Interviewer: The target is a DUF424 domain-containing protein from the TACK group of archaea, or possibly one domain of it: MNSWIRGKDLLVAVCDADILGKTFREGRLKIEVKESFYGGKLVSLEEALAALKEASIGNIVGKEIVKSAIEEGIIHKDAVIWIGGQPHAQFIKMFYW

The starting binder is an antibody Fv, with heavy (HC) and light (LC) chains numbered sequentially: VH: EVQLVESGGGLVQPGGSLRLSCAASGFIFSIFYMSWVRQAPGKGLEWVSLIDDDGETDYADSVKGRFIISRDNSKNTLYLQMNSLRAEDTAVYYCARGLVPYIFDVWGQGTTVTVSS VL: DIQLTQSPSFLSASVGDRVTITCRASQGNIKSAAWYQQKPGKAPKLLIYGISILLSGVPSRFSGSGSGTEFKLTISSLQPEDFATYYCQQIYPDEPTTFGQGTRLEIK

A model of the two together, with the target as the first chain:
């Protein structure tokens, strides 16, 4: 799990531990699970979900974290894009409308 | 405040070149997909190119081999080098940030490129 | 190439009307879809991503639905600020992403 603060925004990036450093592809689409973006701190699922609930921008990759984030109401299942057998989802609470 | 500001548009003759820039602010530029999307006068949106955070690129067939997308993460700037310009390249060019690959949540106001003889 | 067709291309409606715009791909494996609003002289704004997910701050009168190659944008009760051009976008694994030709929504 990794996080960044810029101005009013808190970005939280989470991936399942077993896919960190891997790349998943499907045609032109790619998920690269970079250590520089998703790495940093190994945390429990509960800690990751708590951090995502506080985030203004969330970026998550992996079957376990995505499933749990849906169950907790953090993301809608329709926000998930499956690429190369791995689910990826983002949410943004920032308002540009 | 998240902002994208395009520059470098102008009038150019067919066969000419132009370099577009997009200055990003208010977010961590280095971790997002960035894209160019264009709109010809009175027409719809057309995706042009995308660059990921590692610099891997993708292009629409209509611009492949003529346009080069690049980024400088240290300057928070996206570029589009446009070569061998044609009349059909006349458009407003928007810089856009990718929420997920190819879905664009933040747009600049655009810069106008006019290619005419 | 995959053609992405919006229906209707032009719509005249009154404040308070319910409208539906349909977006259909000619073929393909669709990974996701999005809807954008564009007012004259302005950049597009993302309304809906992931087929049905409203971007934070988008009014709840907007909704998205669909499956397969057909997706819909619905505005449940038109407001004066909703008169704009609407674009759908669909994401494919094996083809460049494409936008619909647009639907211009005007006040009656």

Where does it sit?

Designer: Across several strands and their neighboring loops and helices, including the charged stretch from R25 to K34. Residues without HC or LC are the target's. All structures and outcomes here are computed, with no experimental confirmation. Each mutant is compared with the reference, the best design so far.

Interviewer: LC S52 hydrogen-bonds to D78, while LC P93 touches E26 and shares a backbone hydrogen bond with R28. Does LC S52I/P93Y gain or lose affinity?

Designer: It loses heavily in the prediction, and no reliable pose emerges. Losing the serine hydroxyl or the rigid proline could be responsible.

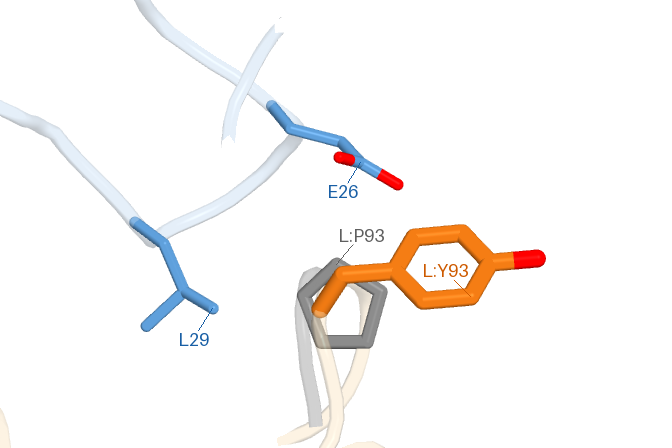
LC P93Y near E26 and L29, with the old side chain gray, the new one orange and target residues blue. These views use one predicted model apiece and draw its polar contacts as dashes; the text goes by what most predictions agree on, which may be fewer bonds.

Interviewer: LC G50 grazes D78, and LC S56 touches K93 and hydrogen-bonds to its backbone. Is LC G50M/S56N tolerated?

Designer: No, predicted affinity falls. Methionine reaches A79 and I81, but HC V100 and LC S32 lose I81, suggesting crowding. The asparagine also lacks serine's hydrogen bond.

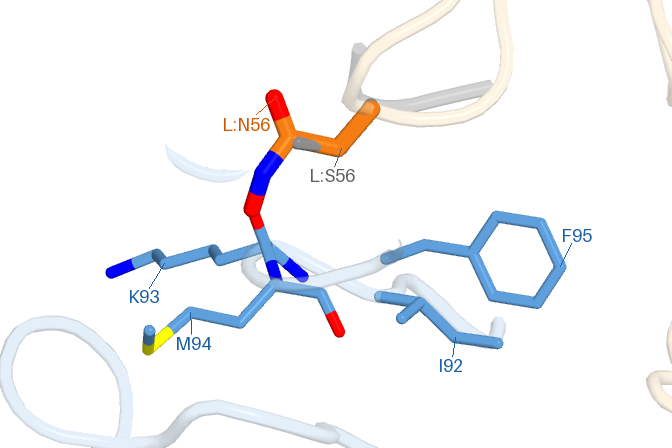
LC S56N beside I92, K93, M94 and F95.

Interviewer: HC I31 rests against L11 and F37. Rate HC I31T with LC G50N, at the glycine near D78.

Designer: Harmful, most likely. Threonine keeps only F37. Asparagine bonds to the D78 backbone and touches A79 and I81, but LC S32 again loses I81, so crowding may recur.

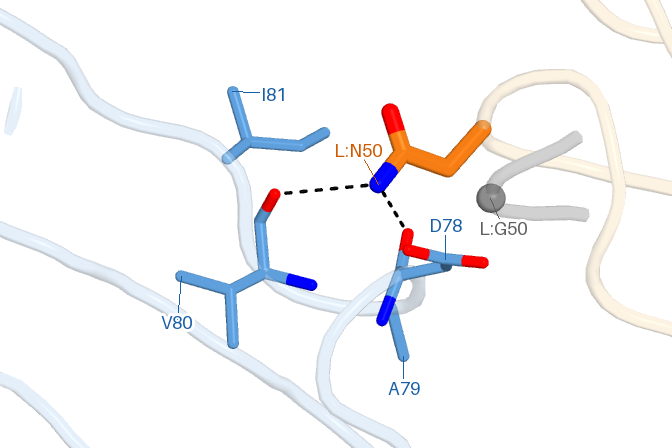
LC G50N beside D78, A79, V80 and I81.

Interviewer: LC Y49 lightly brushes A79 and Q90 through I92, and LC P93 meets E26 and R28. Does LC Y49N/P93W strengthen binding?

Designer: No, modelled binding weakens. Tryptophan keeps proline's contacts and adds G27, but asparagine only brushes A79, which LC I53 loses. The tyrosine may support that patch, though neither edit is isolated.

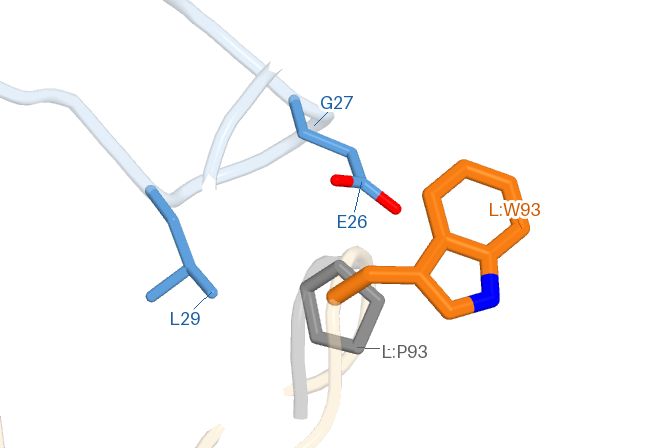
LC P93W beside E26, G27 and L29.

Interviewer: HC G26 skims R6 and D9, and the HC F27 backbone bonds to R6. Does HC G26D/F27S gain or lose?

Designer: Neither; predicted affinity is about the same. Aspartate finds no lasting partner and serine only grazes R6, so that bond seems dispensable.

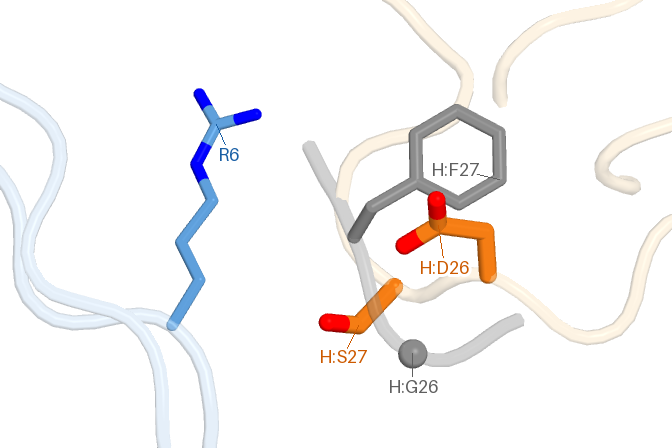
HC F27S and G26D near R6.

Interviewer: HC I28 touches W4 and R6. LC K31 forms a salt bridge with E26, touches L29 and bonds to the W82 backbone. Is HC I28T/LC K31F tolerated?

Designer: No, the predicted loss is large, with no dependable pose. Phenylalanine cannot replace lysine's polar bonds, and threonine offers less nonpolar surface. Either could matter.

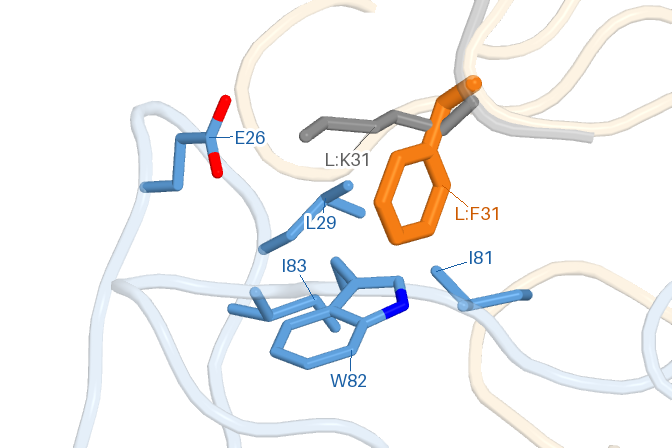
LC K31F laid onto the earlier design's pose, near E26, L29, I81, W82 and I83.

Interviewer: HC V100 contacts I81 and Q90, while LC I51 has no steady partner. Rate HC V100H/LC I51A.

Designer: Beneficial, most likely, and this becomes the reference. Histidine hydrogen-bonds to H88 and the K30 backbone, and its own backbone bonds to Q90. A polar ring may suit this partly polar spot. The alanine makes no steady contact but could help indirectly.

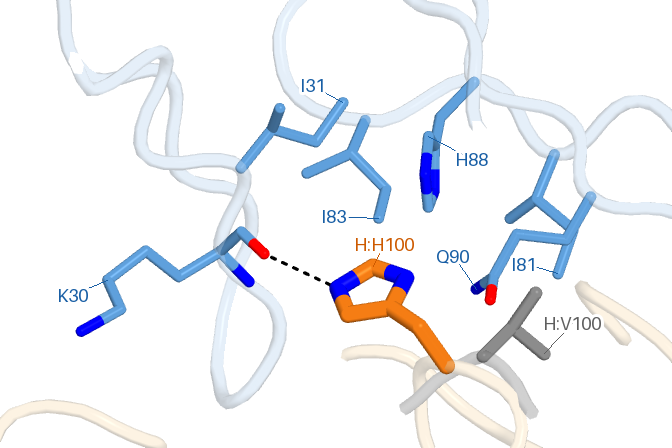
HC V100H among K30, I31, I81, I83, H88 and Q90.

Interviewer: HC D54 pairs with K34 near the like-charged E32, and HC E56 pairs with R25 and K30. Does HC D54Y/E56D strengthen binding?

Designer: No, computed binding holds about level, so the reference stays. Tyrosine lies against K34 and bonds to S36, while aspartate keeps K30 but loses R25 and sits near E32. Gains and losses may cancel.

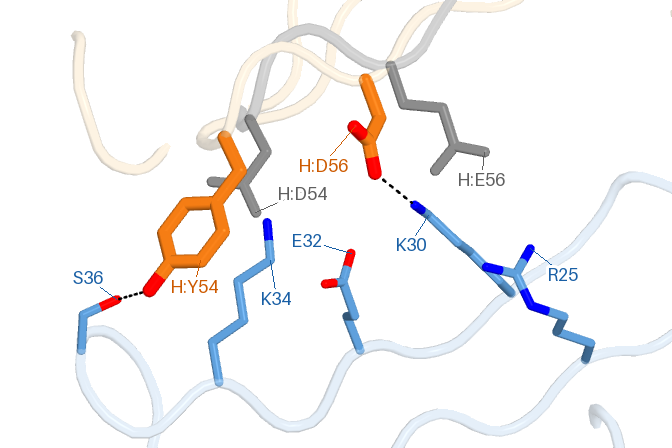
HC D54Y and E56D near R25, K30, E32, K34 and S36.

Interviewer: LC G50 still grazes D78, and LC S56 now touches K93 and M94. Does LC G50A/S56D gain or lose?

Designer: It loses predicted affinity. Alanine meets A79, LC I53 loses D78, and aspartate keeps only K93. Every mutant replacing this glycine has fared worse, hinting that even a methyl is too much, though each carries a second edit.

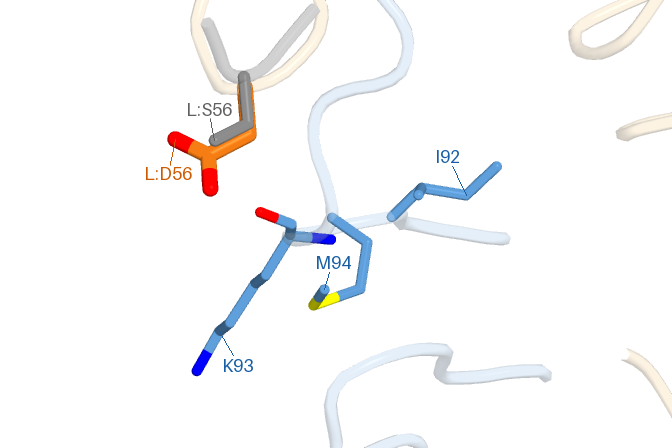
LC S56D beside I92, K93 and M94.

Interviewer: HC D53 forms a salt bridge with K34, and LC P96 leans on R28. Is HC D53G/LC P96V tolerated?

Designer: No, modelled affinity drops. Valine keeps R28, but glycine loses K34, and HC D52 switches from K30 to K34. Disturbing this charge network may outweigh a new bridge between HC D61 and R28.

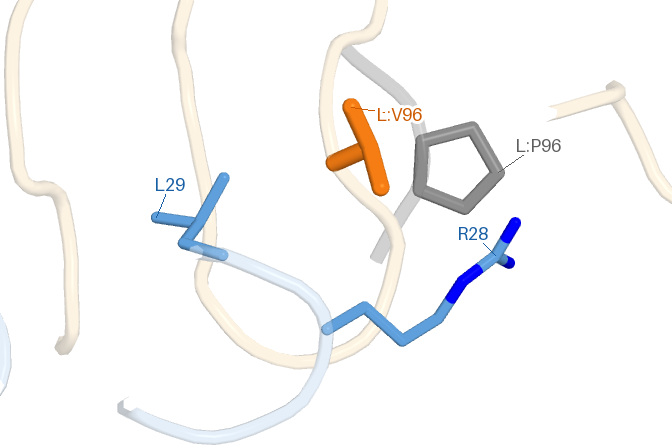
LC P96V beside R28 and L29.

Interviewer: HC I31 now touches only F37, and LC I53 lies against H76, D78 and A79. Rate HC I31L/LC I53V.

Designer: Beneficial by prediction, and both edits enter the reference. Valine keeps all those contacts, while leucine reaches W4 as well as F37. Its different branching may fit these aromatics better, though the credit can't be divided.

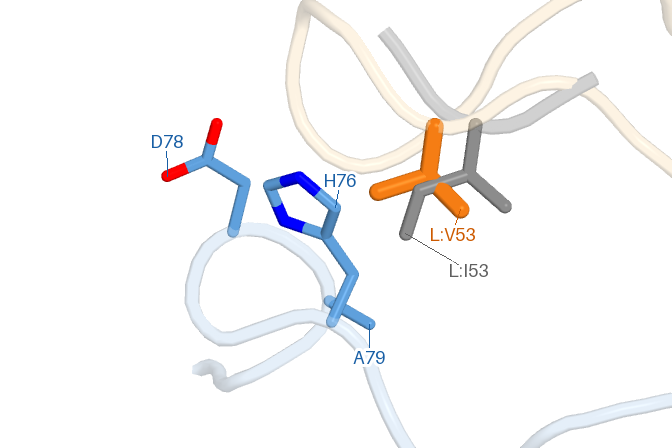
LC I53V beside H76, D78 and A79.

Interviewer: HC F32 touches L11, and HC Y102 touches L29. Does HC F32I/Y102F strengthen binding?

Designer: No, binding is expected to weaken. Phenylalanine keeps L29, but isoleucine loses L11, and HC H100 loses its bond to Q90. Reaching L11 may take the larger ring.

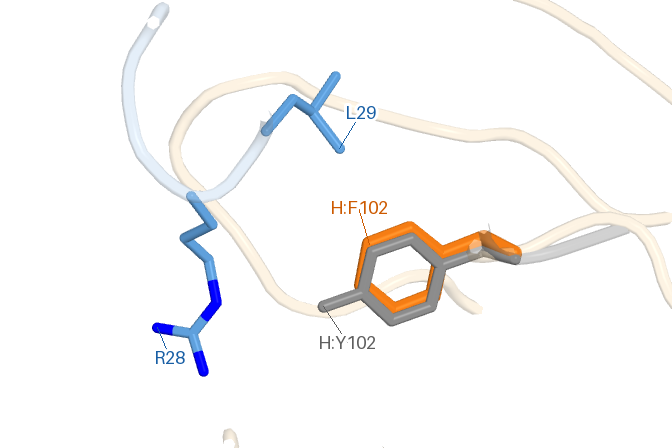
HC Y102F beside R28 and L29.

Interviewer: HC L31 meets W4 and F37, while LC K31 engages E26, L29, I81 and W82. Does HC L31K/LC K31F gain or lose?

Designer: Predicted affinity falls sharply, leaving no credible pose. Both LC K31F mutants behave this way, which implicates the lost lysine, although putting a charge in the aromatic patch may also hurt.

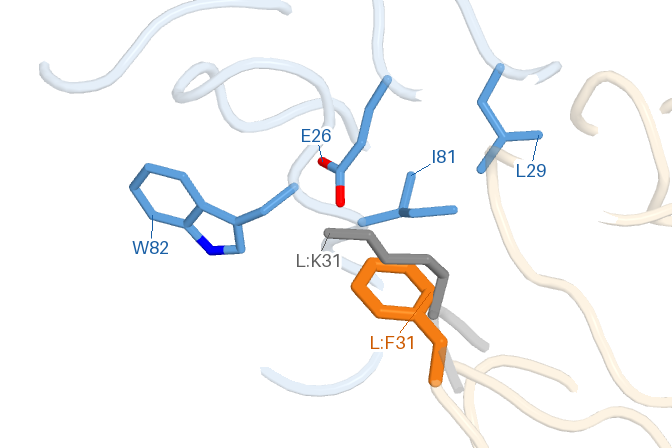
LC K31F laid onto the earlier design's pose, near E26, L29, I81 and W82.

Interviewer: HC G98 and P101, in the third heavy-chain loop, have no steady target contacts. Is HC G98A/P101G tolerated?

Designer: Yes, predicted affinity even improves, making this the reference. Neither new residue gains a contact, but HC F32 reaches I57, HC H100 reaches F37 and LC P93 reaches L29. Shifting where the loop can flex probably helps the binder settle.

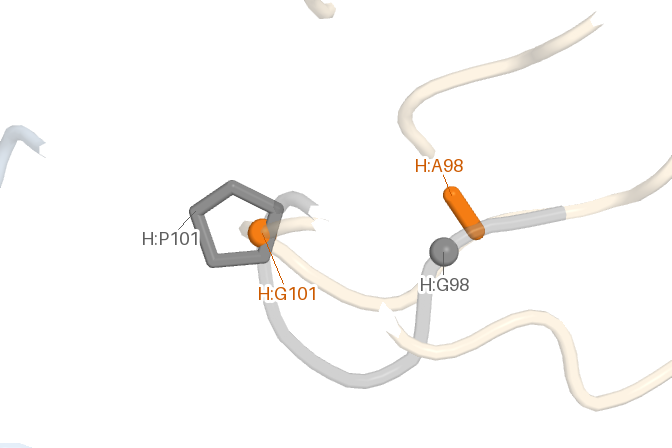
HC P101G and G98A, with no target residue close enough to draw.

Interviewer: HC Y102 rests on L29, and HC D105 on I92. Rate HC Y102R/D105T.

Designer: Harmful, most likely. Both contacts persist and arginine bonds to the R28 backbone, but HC F32 loses I57 and HC L99 loses I92. The loop may shift at the expense of hydrophobic packing.

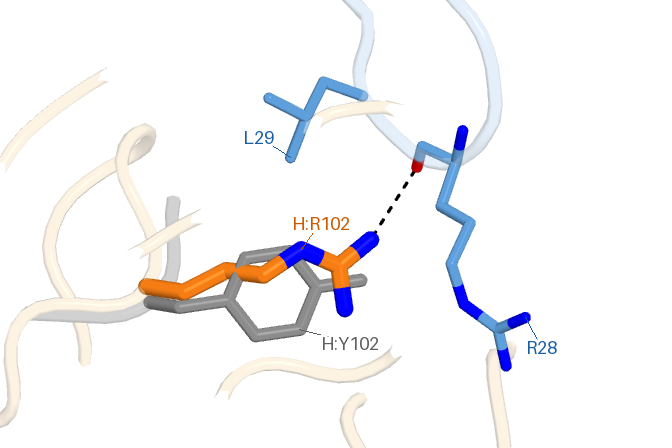
HC Y102R beside R28 and L29.

Interviewer: LC S56 touches K93 and bonds to its backbone, while LC D94 skims G27 and R28. Does LC S56T/D94E strengthen binding?

Designer: No, modelled binding is much the same, and the reference stays. Threonine keeps K93 and bonds to the I92 backbone instead, while glutamate merely brushes R28. Both substitutions are chemically mild.

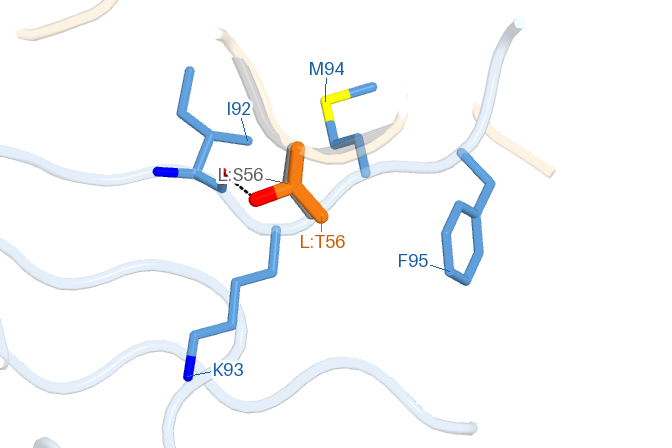
LC S56T beside I92, K93, M94 and F95.

Interviewer: HC F27 only grazes R6, and LC S56 has its K93 bond. Does HC F27Y/LC S56E gain or lose?

Designer: Neither, by prediction, so it isn't kept. Tyrosine still grazes R6, and glutamate touches K93 without the bond. LC position 56 seems permissive, which points further to LC G50 as the cause of the earlier paired losses.

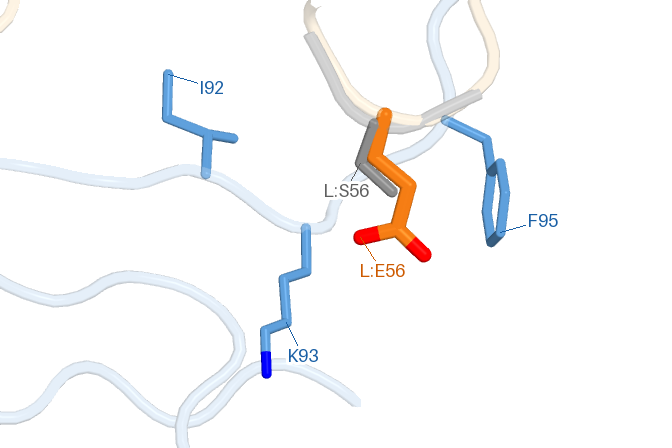
LC S56E beside I92, K93 and F95.

Interviewer: Which design comes out best?

Designer: The one with HC I31L/G98A/V100H/P101G and LC I51A/I53V. It is predicted to bind far better than the start, with a confidently modelled interface: VH: EVQLVESGGGLVQPGGSLRLSCAASGFIFSLFYMSWVRQAPGKGLEWVSLIDDDGETDYADSVKGRFIISRDNSKNTLYLQMNSLRAEDTAVYYCARALHGYIFDVWGQGTTVTVSS VL: DIQLTQSPSFLSASVGDRVTITCRASQGNIKSAAWYQQKPGKAPKLLIYGASVLLSGVPSRFSGSGSGTEFKLTISSLQPEDFATYYCQQIYPDEPTTFGQGTRLEIK

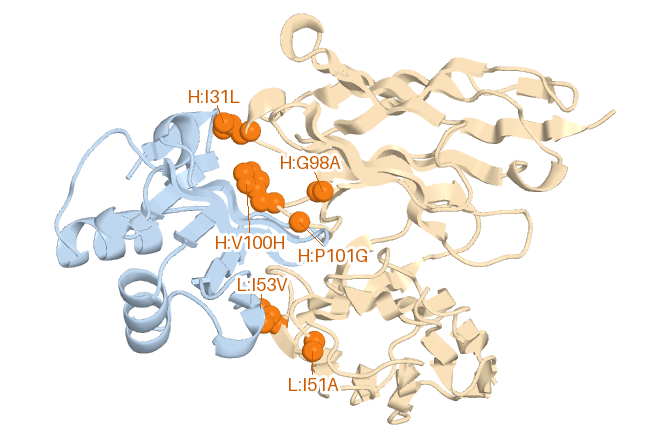
The final complex, with the target pale blue, the binder pale orange and changed side chains as orange spheres.

Interviewer: What does this target want from a binder?

Designer: The predictions favor acids at HC 52, 53, 56 and 58 facing R25, R28, K30 and K34, and lysine at LC 31 for E26 and the W82 backbone. They favor leucine at HC 31 against W4 and F37, phenylalanine at HC 32 against L11 and I57, and valine at LC 53 near A79. In the third heavy-chain loop, they favor histidine at HC 100 near Q90, accompanied by HC A98 and G101, with HC Y102 on L29.

Since the edits come in pairs, individual preferences remain inferences. HC 27 and LC 56 look forgiving. The predictions argue against any side chain at LC 50, aromatics at LC 31 or 93, and polar residues at HC 31.